Student: The target is bacterial 6-carboxy-5,6,7,8-tetrahydropterin synthase.

Target sequence: MYLVKIRMQFAAAHRLCREDLSDEENFAIYGKCANPNGHGHNYDLEVAVEGELDPATGMVVNFYDLQRVVEEHIFNKVDHKNLNKDVDFLHGVIPTAENLARCFWEVLEPHVRPARLFSITVAEGEANVVTYFGPRNRTGVSNGE

Starting binder: GEKIEEVELSIRYDKIEKEYVVFLFIVQKDGDTNNYIVVGVFVKDFDKAYKVYLQLLKQIEEQ

Predicted complex (target, then binder):
């Protein structure tokens, strides 16, 4: 079995807000992140996939091809963009690190075969790091025990 | 473009899991930032580990 991790950094602007609330209400809930003009972050993105060796060749998934898949479907869509406005798969999504990780998983999952997604990590600076491991029941195991 | 700044490719033995680990680490420069590729392959048999090592080396060279 193998594990491949791809790490890259992107820059993006976002605002944490509810569209149905006033600016004052949004500042009360989200603080500085509700600034109507938005603000920018550098984000670290890590995509981990796992899989079995090809029995005929012993080959691992091509890691440059995986890197290009992540670039095409995530990086090129978010880098130097406004996450509230410019990214179609984030429509109606408040762009927290948690929601970004989940949305990135959903976008990438069909494109990493024959490997499987293992995790998506999104970091906003050093202190706000989120890792998403996908839906708990994707393998048919229901043990939140 | 991306330029390779560092490559480490090695075979290690994990005494706890009693298996070989073929480890690859690549650092790429992309403008003012770095990109990273990390590969770990876990096998019980050294002959398989060596074949994996050669396959990863070939992938590094194909860019």
């Amino acid at each position: 079995m193998y594990l491949v991790k791809i790490r890259m950094q992107f820059a993006a602007a976002h605002r944490l807000c509810r569209e149905d609330l006033s600016d004052e209400e949004n500042f009360a809930i989200y603080g500085k992140c509700a600034n109507p003009n938005g603000h920018g972050h550098n984000y670290d993105l890590e995509v981990a996939v796992e899989g079995e060796l090809d029995p005929a060749t012993g080959m691992v998934v091509n890691f440059y091809d995986l890197q290009r898949v992540v670039e095409e479907h995530i990086f090129n869509k978010v880098d130097h963009k406004n996450l509230n406005k410019d990214v179609d798969f984030l429509h109606g999504v408040i762009p927290t690190a948690e929601n970004l990780a989940r949305c990135f998983w959903e976008v990438l999952e069909p494109h990493v075969r024959p490997a499987r997604l293992f995790s998506i990590t999104v970091a906003e600076g050093e202190a706000n790091v989120v890792t998403y491991f996908g839906p708990r029941n994707r393998t048919g195991v229901s043990n939140g025990e | 473009g991306e330029k390779i700044e560092e490559v480490e490719l090695s075979i290690r033995y994990d005494k706890i899991e009693k298996e070989y680990v073929v480890f690859l680490f690549i650092v790429q420069k992309d403008g003012d930032t770095n990109n990273y590729i990390v590969v770990g392959v876990f096998v019980k048999d050294f002959d398989k580990a060596y074949k994996v090592y050669l396959q990863l080396l070939k992938q590094i060279e194909e860019q």

Tutor: All structures and binding effects here are computed predictions, not measurements.

Student: Binder Gln59 hydrogen-bonds to the backbone of target Val60 and Phe63 and rests against Asn62 and Phe63. Does glutamine 59 to leucine hurt binding?

Tutor: Yes, predicted binding suffers badly, and no reliable complex emerges. Leucine's side chain cannot make those hydrogen bonds, which probably matters.

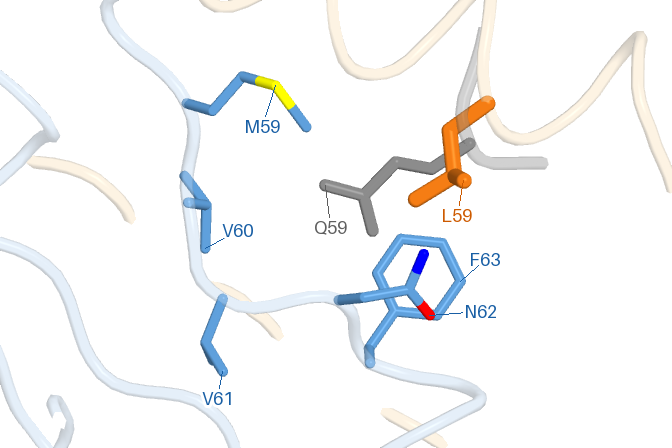
Glutamine 59 (gray) to leucine (orange), overlaid on the earlier pose, with target residues Met59 through Phe63 (blue). Throughout, dashed lines are the polar contacts of just the one model drawn; the description keeps to bonds found in a majority of the models.

Student: Binder Asn35 touches target Met8, and binder Val52 touches target Leu53. Does asparagine 35 to glutamine plus valine 52 to tyrosine gain or lose affinity?

Tutor: It loses much of its predicted affinity, leaving its placement uncertain. Tyrosine may be too bulky, but either substitution could be responsible.

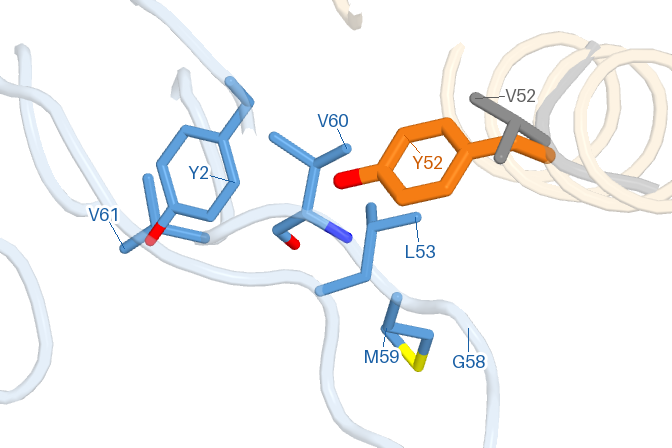
Valine 52 to tyrosine, overlaid on the earlier pose near target Leu53, Met59 and Val60.

Student: Binder Val41 contacts target Tyr2 and Leu53, while binder Phe42 meets target Met1 through backbone pairing and packing. How does valine 41 to serine with phenylalanine 42 to methionine look?

Tutor: Very poor; modelled binding deteriorates sharply, with no dependable pose. Serine may give up hydrophobic packing, though its effect isn't isolated.

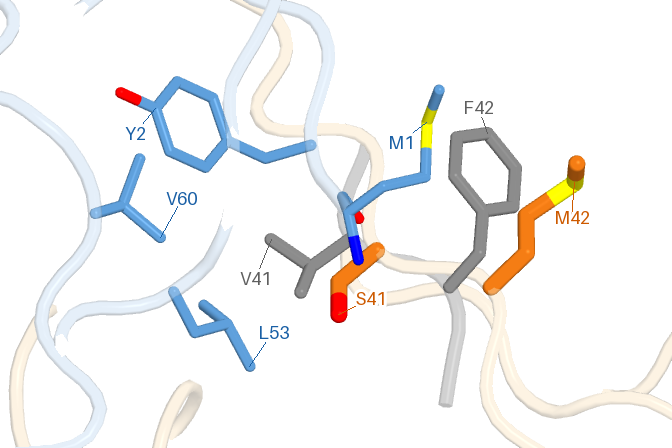
Valine 41 to serine and phenylalanine 42 to methionine, overlaid on the earlier pose near target Met1, Tyr2 and Leu53.

Student: Gly40, in the binder's third strand, pairs with the backbone of target Leu3. Does glycine 40 to tryptophan hurt?

Tutor: No, it is predicted to help, and this variant becomes the current lead. Trp40 keeps the pairing and lies against target Leu3 and Lys5, plausibly covering surface that glycine leaves bare.

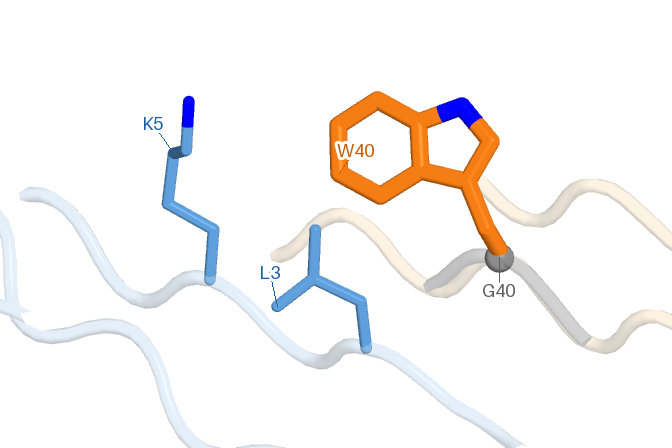
Glycine 40 to tryptophan, with target Leu3 and Lys5.

Student: Back at binder Gln59, with its hydrogen bonding to the target backbone, does glutamine 59 to tyrosine gain or lose affinity against the current lead?

Tutor: It loses heavily in the prediction and finds no convincing fit. The ring probably cannot reproduce the amide's bonding geometry.

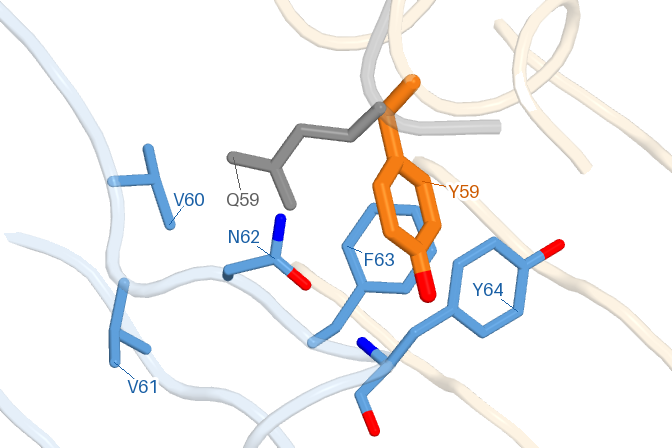
Glutamine 59 to tyrosine, overlaid on the earlier pose near target Val60 through Tyr64.

Student: Leu24, in the binder's second strand, touches target Phe63. How does leucine 24 to phenylalanine look?

Tutor: Poor; predicted binding deteriorates. The ring still reaches target Phe63, but binder Ile26 no longer does, and binder Ile60 loses a backbone hydrogen bond to target Tyr64. The extra bulk may displace its neighbors.

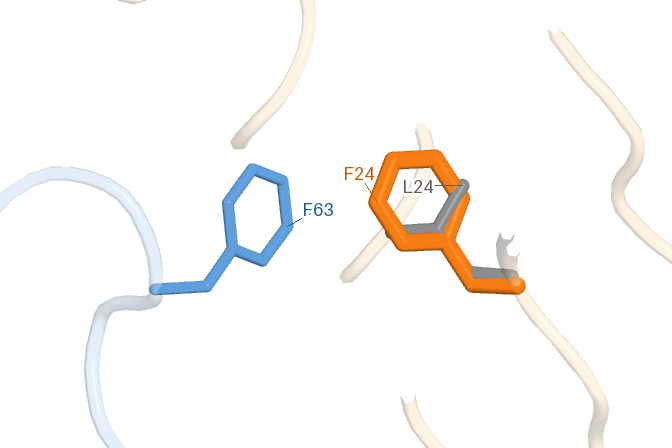
Leucine 24 to phenylalanine, with target Phe63.

Student: Does glutamine 59 to tryptophan, replacing that same backbone-binding amide, hurt?

Tutor: Yes, expected binding falls steeply, with no trustworthy pose. Leucine, tyrosine and tryptophan all fare alike, suggesting that hydrophobic bulk cannot replace glutamine's hydrogen bonding.

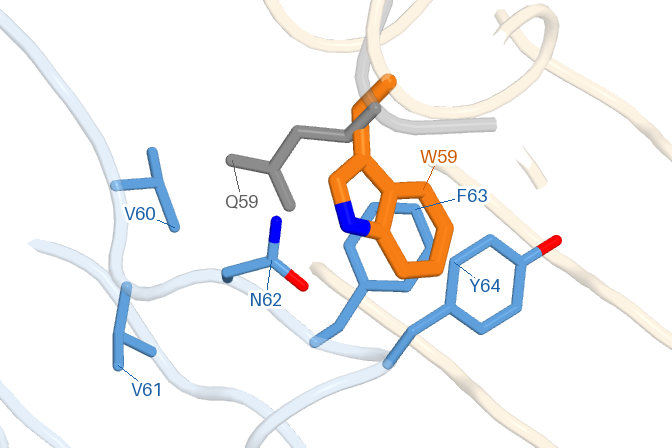
Glutamine 59 to tryptophan, overlaid on the earlier pose near target Val60 through Tyr64.

Student: Binder Val38 pairs with the backbone of target Lys5. Explain whether valine 38 to glutamate gains or loses affinity.

Tutor: It gains predicted affinity and joins Trp40 in the current lead. Glu38 keeps the pairing and forms salt bridges with target Lys5 and Arg7. Complementary charge apparently outweighs losses elsewhere, including Trp40's contact with target Lys5.

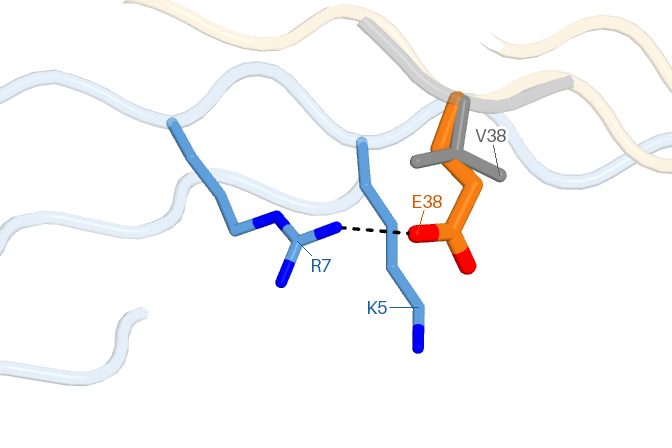
Valine 38 to glutamate, with target Lys5 and Arg7.

Student: Binder Ile26 contacts target Phe63, and binder Thr33 grazes target Gln9. How does isoleucine 26 to leucine with threonine 33 to isoleucine look?

Tutor: Unremarkable, with modelled binding about the same, so neither is kept. Leu26 shifts to target Tyr64, perhaps an even trade, while Ile33 remains peripheral.

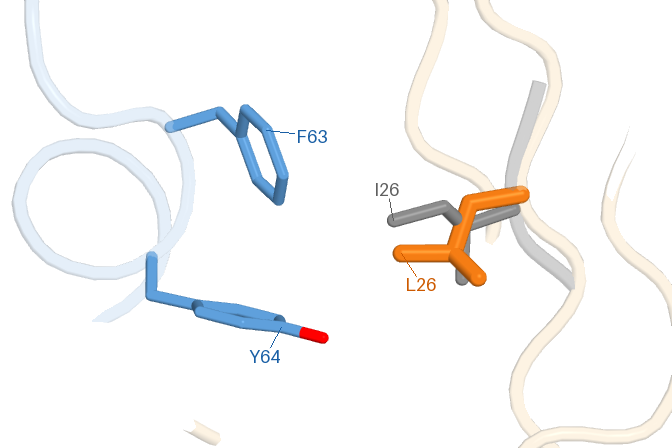
Isoleucine 26 to leucine, with target Phe63 and Tyr64.

Student: Does threonine 33 to asparagine with glutamate 38 to tryptophan hurt, given that marginal contact and those salt bridges?

Tutor: No, predicted binding is essentially unchanged, and the current lead stays. Asn33 contacts target Gln9, and Trp38 lies against target Lys5 and Arg7. Added packing may offset the lost charge pairing.

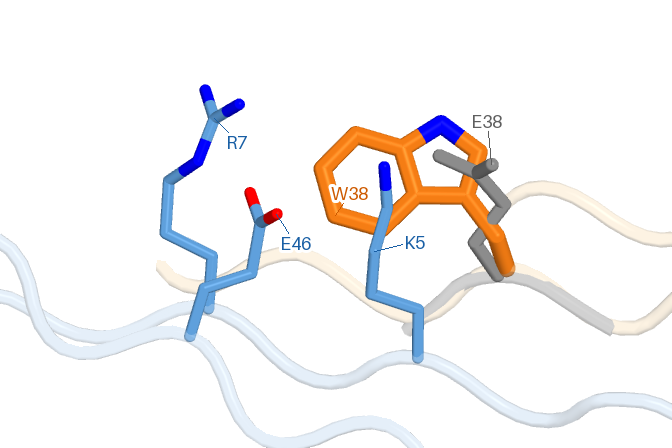
Glutamate 38 to tryptophan, with target Lys5, Arg7 and Glu46.

Student: Binder Tyr36 rests against target Arg7 and pairs with its backbone. Does tyrosine 36 to valine gain or lose affinity?

Tutor: Neither; computed affinity is conserved, and Tyr36 stays. Valine preserves both interactions, so the ring seems dispensable.

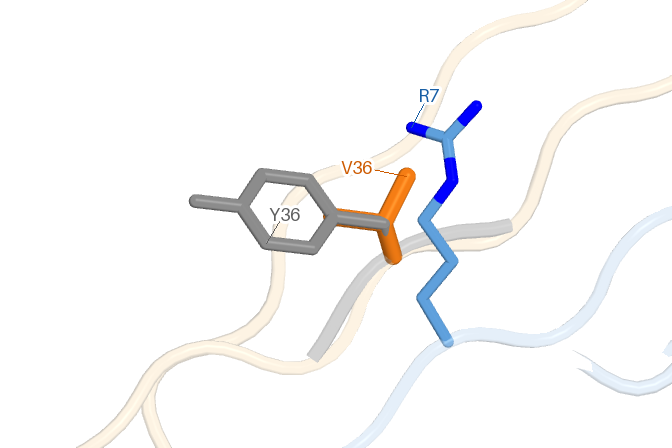
Tyrosine 36 to valine, with target Arg7.

Student: Glu2, in a binder loop, has no consistent target contact. How does glutamate 2 to tyrosine look?

Tutor: Unremarkable: predicted binding holds level, and the variant is set aside. Tyr2 touches target Gln67 and Glu71 and hydrogen-bonds to the latter, yet these contacts bring no clear benefit.

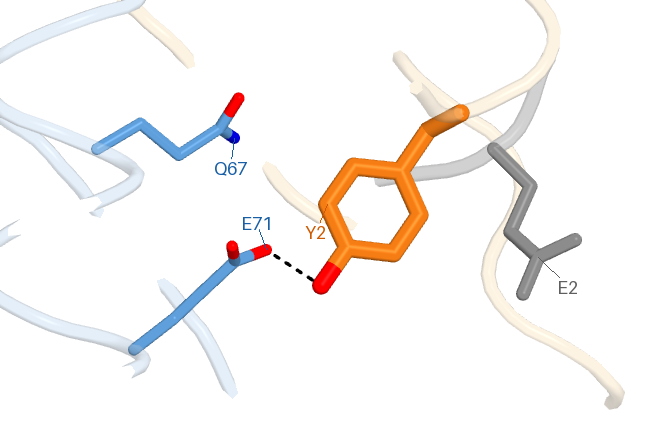
Glutamate 2 to tyrosine, with target Gln67 and Glu71.

Student: Binder Asp30 also lacks a lasting contact. Does aspartate 30 to arginine hurt?

Tutor: No, expected binding is essentially unchanged, so the current lead stands. Arg30 forms a salt bridge with target Glu71 and touches Phe75, but binder Trp40 loses its packing against target Leu3. These effects may cancel.

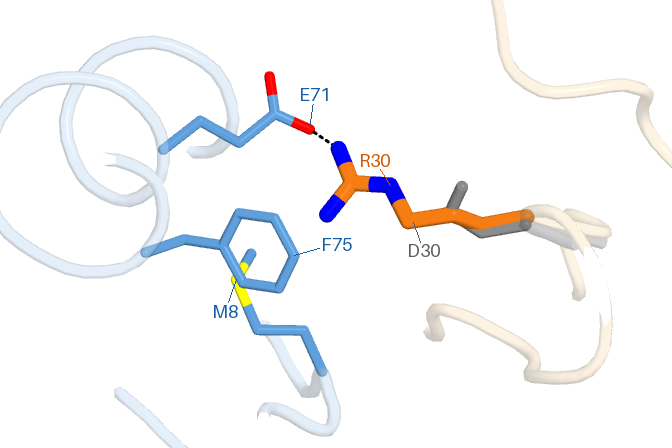
Aspartate 30 to arginine, with target Met8, Glu71 and Phe75.

Student: Binder Val39 sits against target Val4 and Phe63. Explain whether valine 39 to tyrosine gains or loses affinity.

Tutor: It loses a great deal of predicted affinity. Tyr39 additionally reaches target Tyr2, Val60 and the Val61 backbone, but binder Trp40 and Leu56 lose their packing against target Leu3 and Val60, respectively. The large ring probably distorts a snug interface.

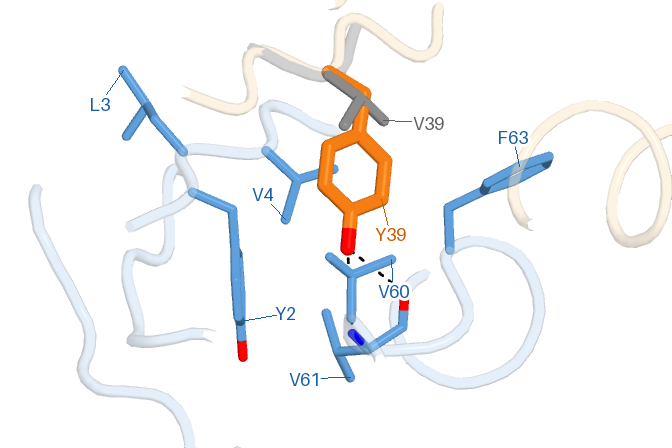
Valine 39 to tyrosine, with target Tyr2, Val4, Val60, Val61 and Phe63.

Student: How does glutamate 2 to tyrosine with aspartate 30 to valine look, replacing both binder acids that lack steady contacts?

Tutor: Promising: modelled binding improves, and both enter the current lead. Tyr2 again engages target Gln67 and Glu71, while Val30 finds no regular partner. Tyrosine alone is neutral, so contacts don't explain the gain. Less negative charge near target Glu71 might contribute.

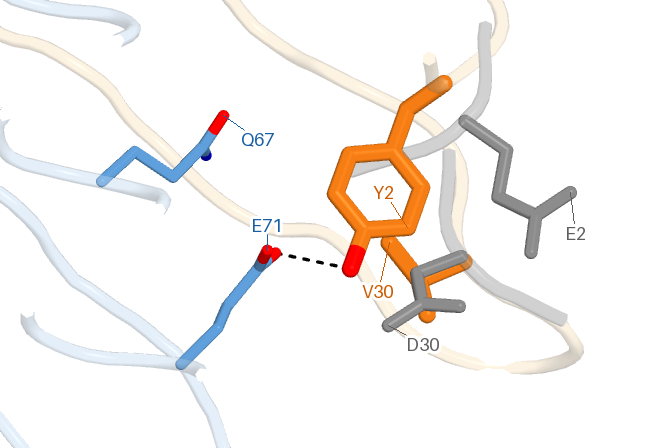
Glutamate 2 to tyrosine and aspartate 30 to valine, with target Gln67 and Glu71.

Student: Binder Gln28 hydrogen-bonds to target Gln67. Binder Glu38 now shows only packing and backbone pairing with target Lys5. Does glutamine 28 to histidine with glutamate 38 to valine hurt?

Tutor: Yes, it hurts predicted binding. His28 bonds to target Tyr64 instead, and Val38 keeps only the backbone pairing. The loss fits the earlier preference for glutamate over valine, but histidine may share the blame.

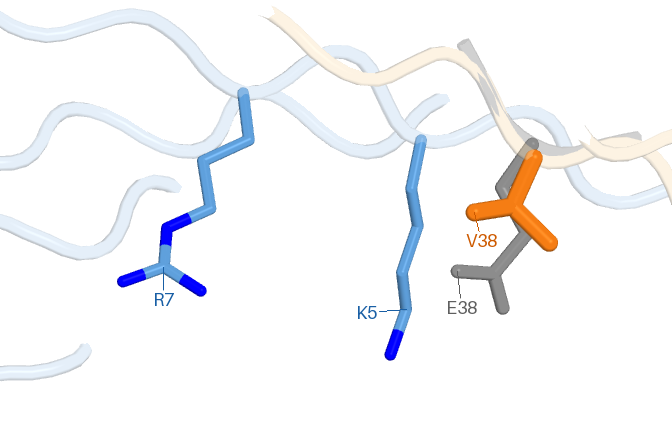
Glutamate 38 to valine, with target Lys5 and Arg7.

Student: Binder Val41 now rests against target Leu53. Does valine 41 to arginine gain or lose affinity?

Tutor: Predicted affinity drops sharply. Arg41 touches target Tyr2 instead, binder Val52 also loses target Leu53, and binder Gln59 loses its bond to target Phe63. A long, charged side chain probably disrupts this hydrophobic patch.

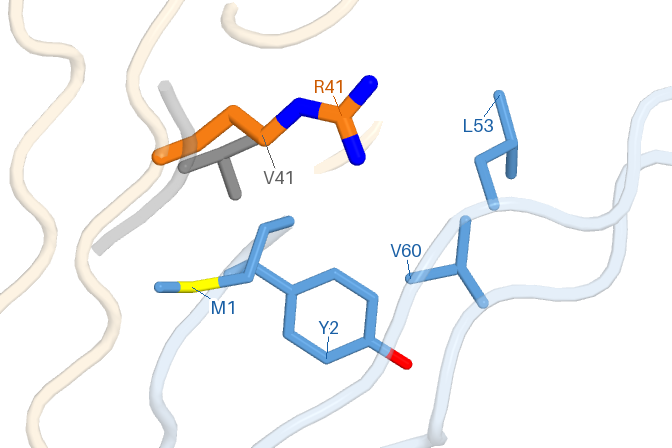
Valine 41 to arginine, with target Met1, Tyr2, Leu53 and Val60.

Student: Which variant is best overall?

Tutor: The one carrying Tyr2, Val30, Glu38 and Trp40, which is predicted to bind far better than the start, with a confidently modelled interface.

Final binder: GYKIEEVELSIRYDKIEKEYVVFLFIVQKVGDTNNYIEVWVFVKDFDKAYKVYLQLLKQIEEQ

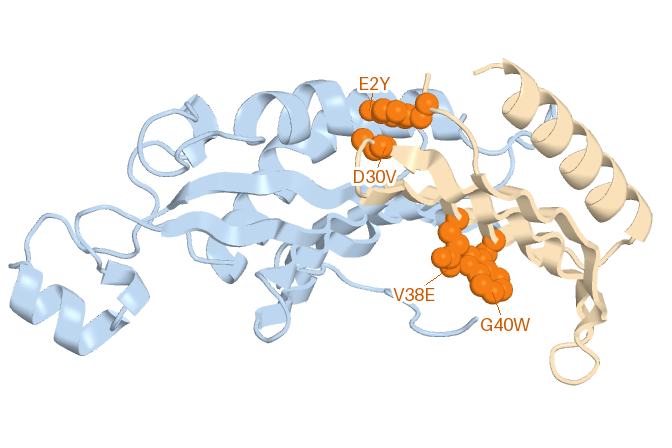
The final complex, with the target pale blue, the binder pale orange and the substituted side chains as orange spheres.

Student: What does this target want from a binder?

Tutor: The predictions favor a strand whose positions 36, 38, 40 and 42 pair with the backbone of target Arg7, Lys5, Leu3 and Met1. Tryptophan beats glycine at 40, and glutamate beats valine at 38, where tryptophan also seems tolerated. Position 36 accepts tyrosine or valine.

They also favor aliphatic side chains at binder positions 24 and 39 against target Phe63, and at 41 against target Leu53, with binder Gln59 bonding to the target backbone. Tyrosine at 2 and valine at 30 help as a pair.

They disfavor aromatic rings at binder positions 24 and 39, arginine and possibly serine at 41, and hydrophobic or aromatic replacements at 59.